The target was dihydropteroate synthase from bacteria, in a sequence that may cover one domain of it: MKIGNFKFDLENRTAVVGIVNLTDDSFSGDGIGSDIDKALNLIKLFTDSGVDIIDLGAESTRPKSLYENVIEISENQEIDRVVSVIENLRKISDVPVSIDTRKSKVAHEAVKAGANIINDISMLEYDDEMIEVVKSSSIPYILTHNKPLETNNSVAEQVKIDLIEKIDYLDSNGVDSNKIILDPGFGFNKNYEQNIELHRNLDQICNLGIPVLVGTSRKSFLGEIAGSVSIEEREEISIASVIVCREKGAKLFRVHDAAAVKNLLEFIEKLS

The starting binder was a nanobody, with residues numbered sequentially along each chain: EVQLVESGGGLVQAGGSLRLSCVASGISVEKSAIAWYRQPPGNERDWVATIFKKLSSVADSVKGRFTVSRDNAKNTLYLQMNSLEPEDTATYYCWDYRNKIWGQGTLVTVSS

Every structure, contact and effect on binding described here came from computation; they are plausible guesses from a prediction model, and nothing was measured.

### Variant 1: K100P

The first replacement was K100P, in the binder's CDR3. In the reference, here the starting nanobody, K100 made only light contact with the target's E165.

The change was predicted to be damaging, so the reference stayed in place. P100 could not be placed with confidence. Proline carries no charge, so a likely cost was the loss of a basic group near acidic E165.

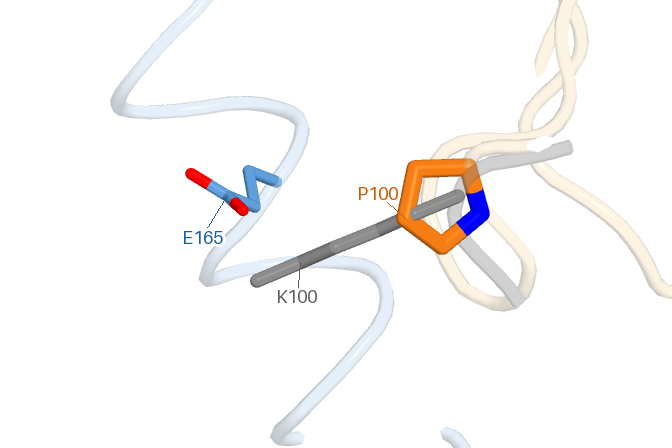
The K100P variant laid onto the earlier design's pose, with the old side chain gray, the new one orange and target residue E165 blue. Dashes in these pictures mark polar contacts in a single prediction; the text follows the consensus of the predictions, so the two can differ.

### Variant 2: S32N + Y97F

Two replacements came together: S32N in CDR1 and Y97F in CDR3. S32 just grazed the target's D168, while Y97 lay against the target's I164 and E165.

Computed binding hardly moved, and the reference was kept. The binder sat in a different pose, with F97 against the target's K160, N207 and L208 and N32 making no lasting contact. Phenylalanine kept the aromatic ring but lost tyrosine's hydroxyl, which perhaps let it settle in a new place at little net cost.

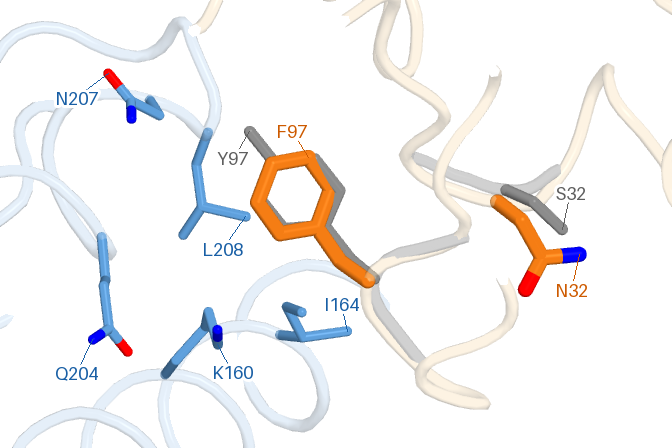
S32N and Y97F, with the old binder laid onto the new pose and target residues K160, I164, Q204, N207 and L208 drawn.

### Variant 3: A59Q

The next replacement was A59Q, in CDR2. The small A59 made slight contact with the target's E157.

This variant was predicted to destabilize the complex, and it was not carried forward. The model gave no trustworthy position for Q59. Glutamine is much larger than alanine, so crowding near E157 was a reasonable suspicion.

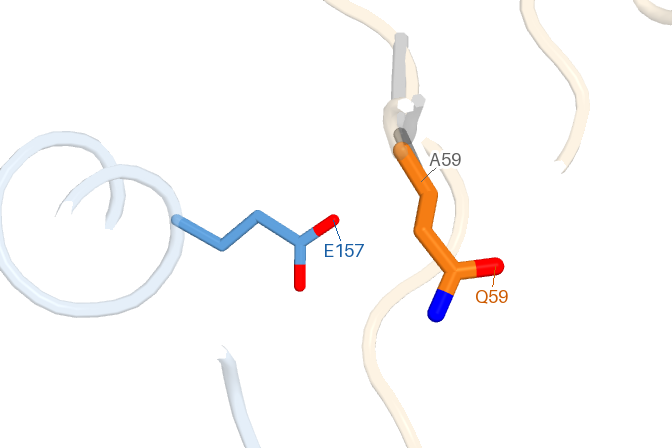
A59Q beside target residue E157.

### Variant 4: K54E

K54E reversed a charge in CDR2. In the reference, K54 had no steady contact with the target.

The replacement was predicted to be advantageous, and the K54E design became the reference. E54 had no steady contact either, so the interface contacts did not explain the gain. An effect of charge at longer range was possible, but nothing in the model showed it.

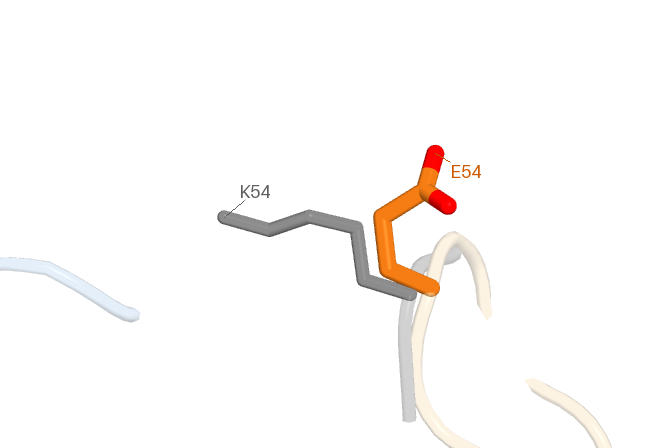
K54E, where no target residue is close enough to be drawn.

### Variant 5: T50V + K53R

Both replacements fell in CDR2. T50 packed against the target's I164, and K53 formed a salt bridge with the target's D171.

Computed binding went down sharply, leaving the K54E design as the reference. Yet V50 still met I164, and R53 still paired with D171. The visible loss was elsewhere: the binder's Y97 no longer packed against I164. That may have contributed, but the variant could not say which replacement was responsible.

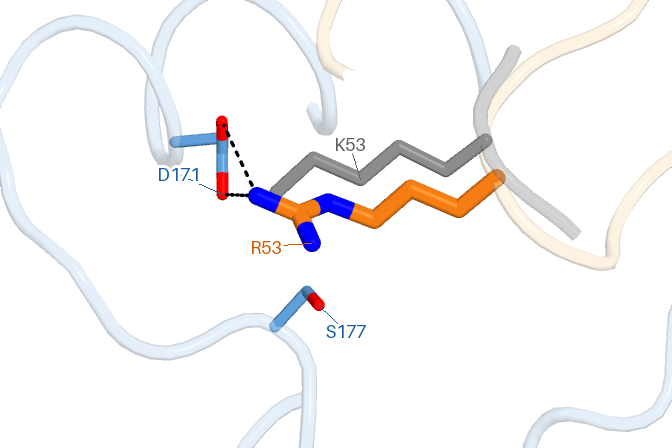
The K53R replacement, with target residues D171 and S177 drawn.

### Variant 6: L55I + S57G

Again both replacements were in CDR2. L55 packed against the target's I210, and S57 hydrogen-bonded to the target's K160.

The pair was predicted to stabilize the complex, and both replacements were carried forward. The pose shifted. I55 reached the target's L208 as well as I210, while G57 touched N207 and L208 only lightly. The binder's Y37 gained a hydrogen bond and packing with the target's E157, and T50 gained packing on L208. In exchange, A33 lost its packing on D168, R45 its backbone hydrogen bond to N152, and W47 its packing on E157. Better greasy contact around L208 may have helped, though the two replacements were never separated.

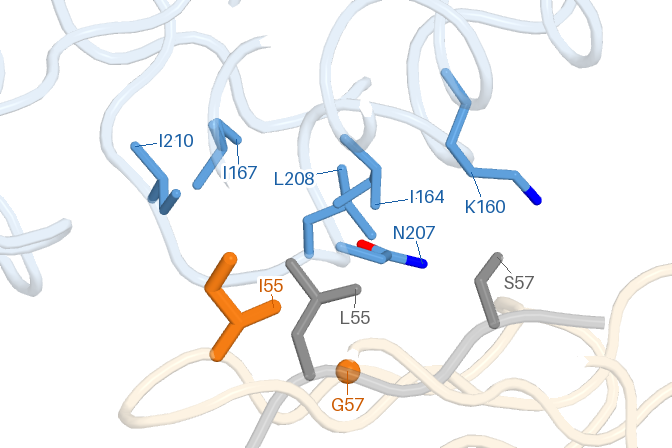
L55I and S57G among target residues K160, I164, I167, N207, L208 and I210.

### Variant 7: K53R

K53R now came alone, on the new reference. K53 again held its salt bridge with the target's D171.

By itself, the replacement was predicted to be damaging, and K53 was retained. R53 kept the salt bridge and also packed against D171, so the contacts did not account for the drop. Both side chains are positively charged; the larger arginine may simply have fitted less well in this pose.

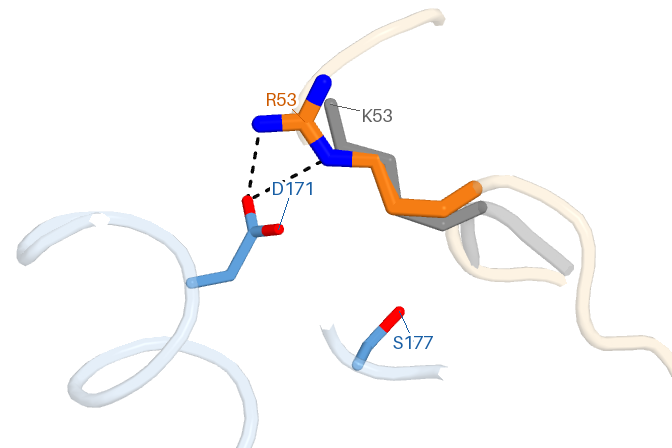
K53R, with target residues D171 and S177 drawn.

### Variant 8: F52N + I55W

Two CDR2 side chains changed at once. F52 packed against the target's I167, D168 and D171, and I55 against L208 and I210.

Together they were predicted to be strongly destabilizing, and the reference did not change. Neither N52 nor W55 had a reliable modelled position. Asparagine is polar and lacks the aromatic surface that F52 offered I167, while tryptophan is far bulkier than isoleucine. Either change could have been at fault.

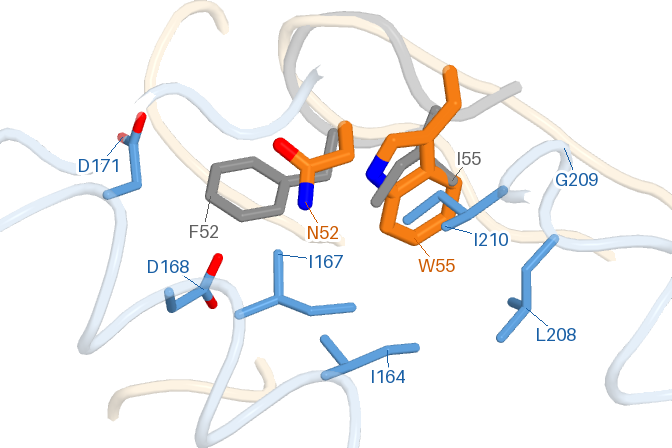
F52N and I55W, with target residues I164, I167, D168, D171, L208, G209 and I210 drawn.

### Variant 9: S32A

S32A returned to CDR1. In this reference, S32 had no steady contact with the target.

Even so, computed binding went down, and serine stayed. A32 had no steady contact either, so the interface offered no explanation. The replacement did remove a polar hydroxyl, but what that group was doing remained unclear.

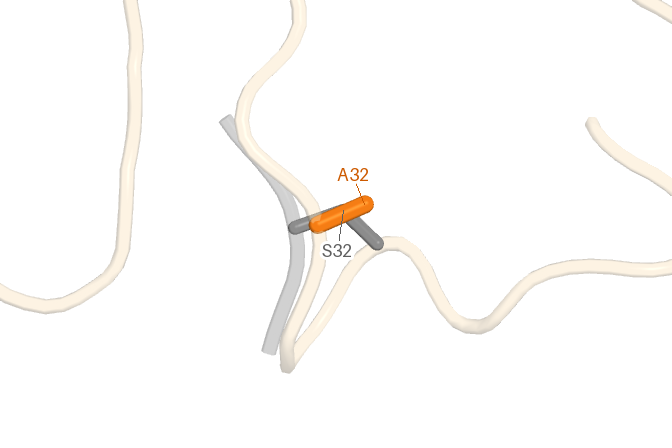
S32A, where no target residue is close enough to be drawn.

### Variant 10: K53R + G57I

This variant combined K53R with G57I, both in CDR2. K53 held the salt bridge with the target's D171, and G57 only brushed N207 and L208.

The pair was predicted to be highly advantageous and became the new reference. R53 preserved the salt bridge, and I57 packed against the target's K160 and I164. As the pose shifted, A33 regained its packing on D168 and added a backbone hydrogen bond to it, while W47 recovered E157 but lost K160. Y37 gave up its contacts with E157. Isoleucine supplied a greasy side chain where glycine had none, a plausible source of the gain, although G57I was not tested without K53R.

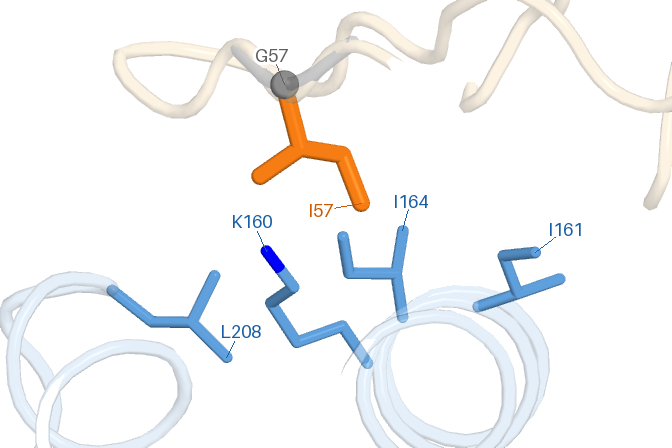
The G57I replacement, with the old binder laid onto the new pose and target residues K160, I161, I164 and L208 drawn.

### Variant 11: I57A

I57A changed that same CDR2 position alone. I57 packed against the target's K160 and I164.

Computed binding fell steeply, and I57 was kept. A57 made only faint contact with K160, I164 and L208. I55 gained packing on I164 and L208, and D60 gained a hydrogen bond to Q204, but F52 lost I164 and Y97 lost I161. Alanine's smaller greasy surface probably accounted for much of the loss.

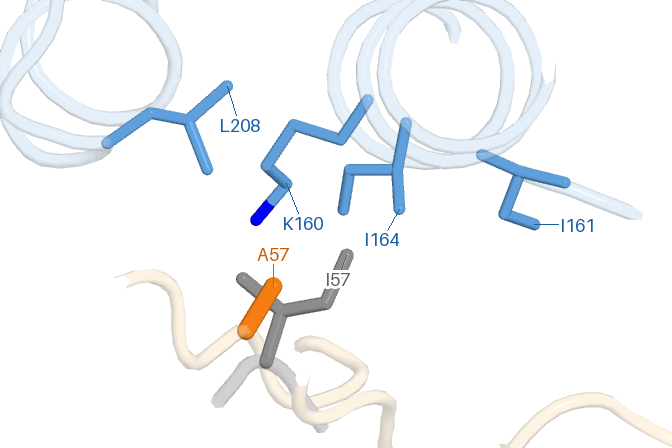
I57A, with target residues K160, I161, I164 and L208 drawn.

### Variant 12: F52M + I57V

Here two greasy CDR2 side chains were exchanged for other greasy ones. F52 packed against the target's I164, I167, D168 and D171; I57 covered K160 and I164.

The combination was predicted to be damaging, so both original residues stayed. M52 kept all its partners except D171, while V57 made only weak contact with K160, I164 and L208. D60 gained a hydrogen bond to Q204. Valine is smaller than isoleucine and methionine has no aromatic ring, so either could have reduced the packing.

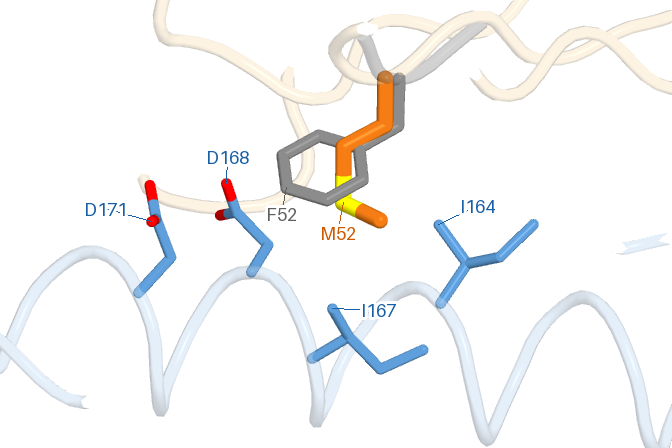
The F52M replacement, with target residues I164, I167, D168 and D171 drawn.

### Variant 13: A59F

A59F placed an aromatic side chain in CDR2, where A59 lightly touched the target's E157.

This was predicted to be severely damaging, and alanine remained. F59 did pack against E157, so more contact did not mean better computed binding. As with the earlier glutamine, added bulk may have been poorly accommodated.

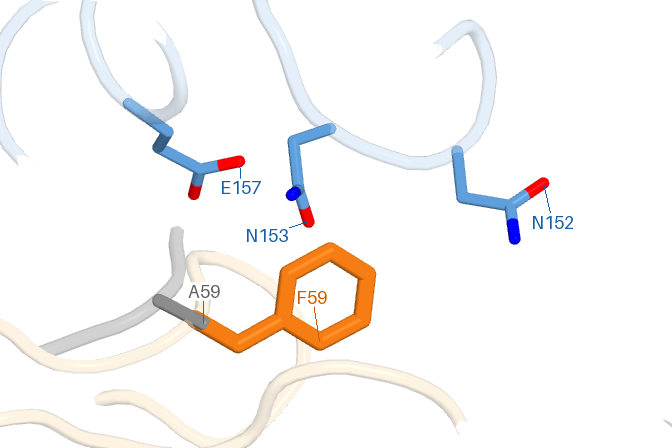
A59F, with target residues N152, N153 and E157 drawn.

### Variant 14: T50P + F52S

Both replacements were in CDR2. T50 packed against the target's I164, and F52 spanned I164, I167, D168 and D171.

The pair was predicted to destabilize the complex badly, and the reference held. Neither new residue was confidently placed. Serine is small and polar, so losing F52's broad aromatic surface was a likely part of the problem; the share due to P50 was unknown.

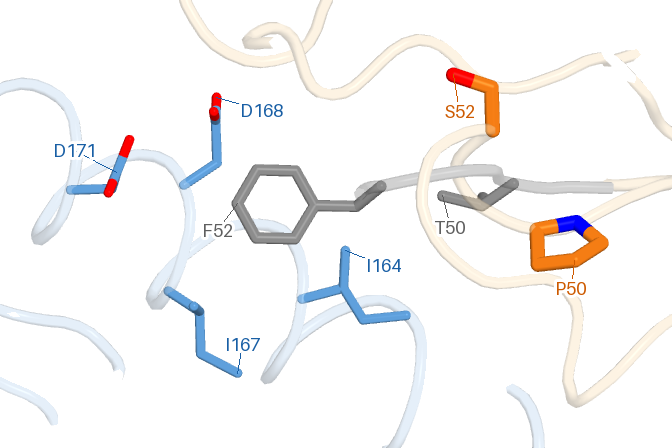
The T50P and F52S variant laid onto the earlier design's pose, with target residues I164, I167, D168 and D171 drawn.

### Variant 15: R98F

R98F swapped a basic CDR3 side chain for an aromatic one. R98 formed a salt bridge with the target's D168 and packed against S172.

Computed binding dropped heavily, and R98 stayed. F98 had no dependable position. Phenylalanine has no charge with which to answer D168, which probably explained much of the loss.

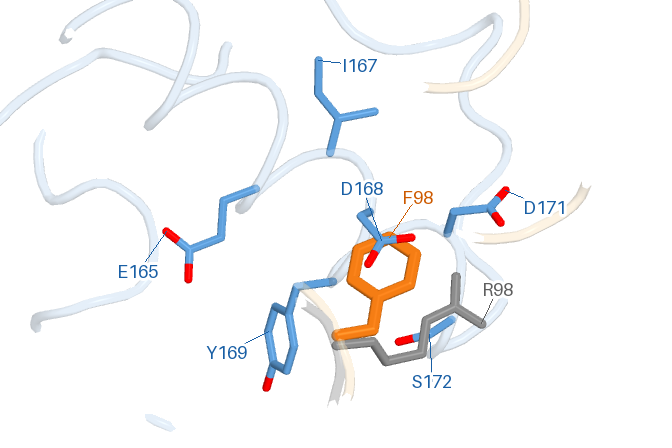
The R98F variant laid onto the earlier design's pose, with target residues E165, I167, D168, Y169, D171 and S172 drawn.

### The final design

The best design overall was the one from variant 10, carrying K53R + K54E + L55I + S57I relative to the start. It was predicted to bind far better than the starting nanobody: EVQLVESGGGLVQAGGSLRLSCVASGISVEKSAIAWYRQPPGNERDWVATIFREISIVADSVKGRFTVSRDNAKNTLYLQMNSLEPEDTATYYCWDYRNKIWGQGTLVTVSS

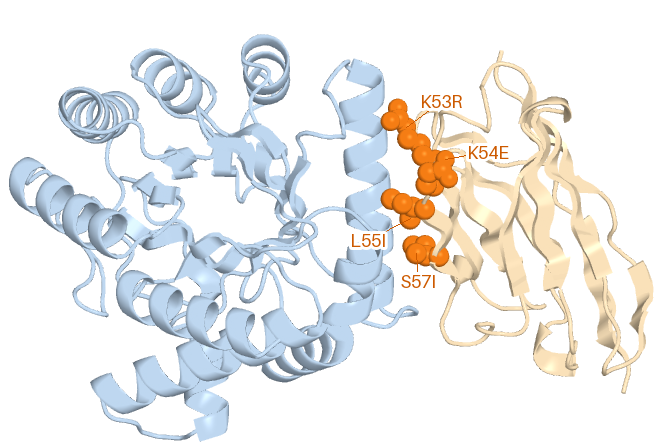
The whole final complex, with the target pale blue, the binder pale orange and the side chains that differ from the start shown as orange spheres.

### What this target wants from a binder

The predictions favored a greasy CDR2 flanked by positive charge. Position 57 gave the clearest lesson: isoleucine covered the target's K160 and I164, and alanine alone lost much of the benefit. At 52, an aromatic side chain suited the surface around I164 and I167; asparagine, serine and methionine all fared worse, though always alongside a second replacement. Isoleucine served well at 55, while tryptophan is a doubtful choice.

Acidic residues on the target called for basic partners. R98 answered D168, and K100, in the final model, paired with E165. Position 53 needed a positive charge for D171, but arginine's value appeared to depend on its neighbors.

Position 59 favored small alanine over glutamine or phenylalanine. E54 and S32 were also preferred, for reasons the contacts did not reveal. The things to avoid were bulk at 59, a shrunken side chain at 57 and the loss of positive charge at 98.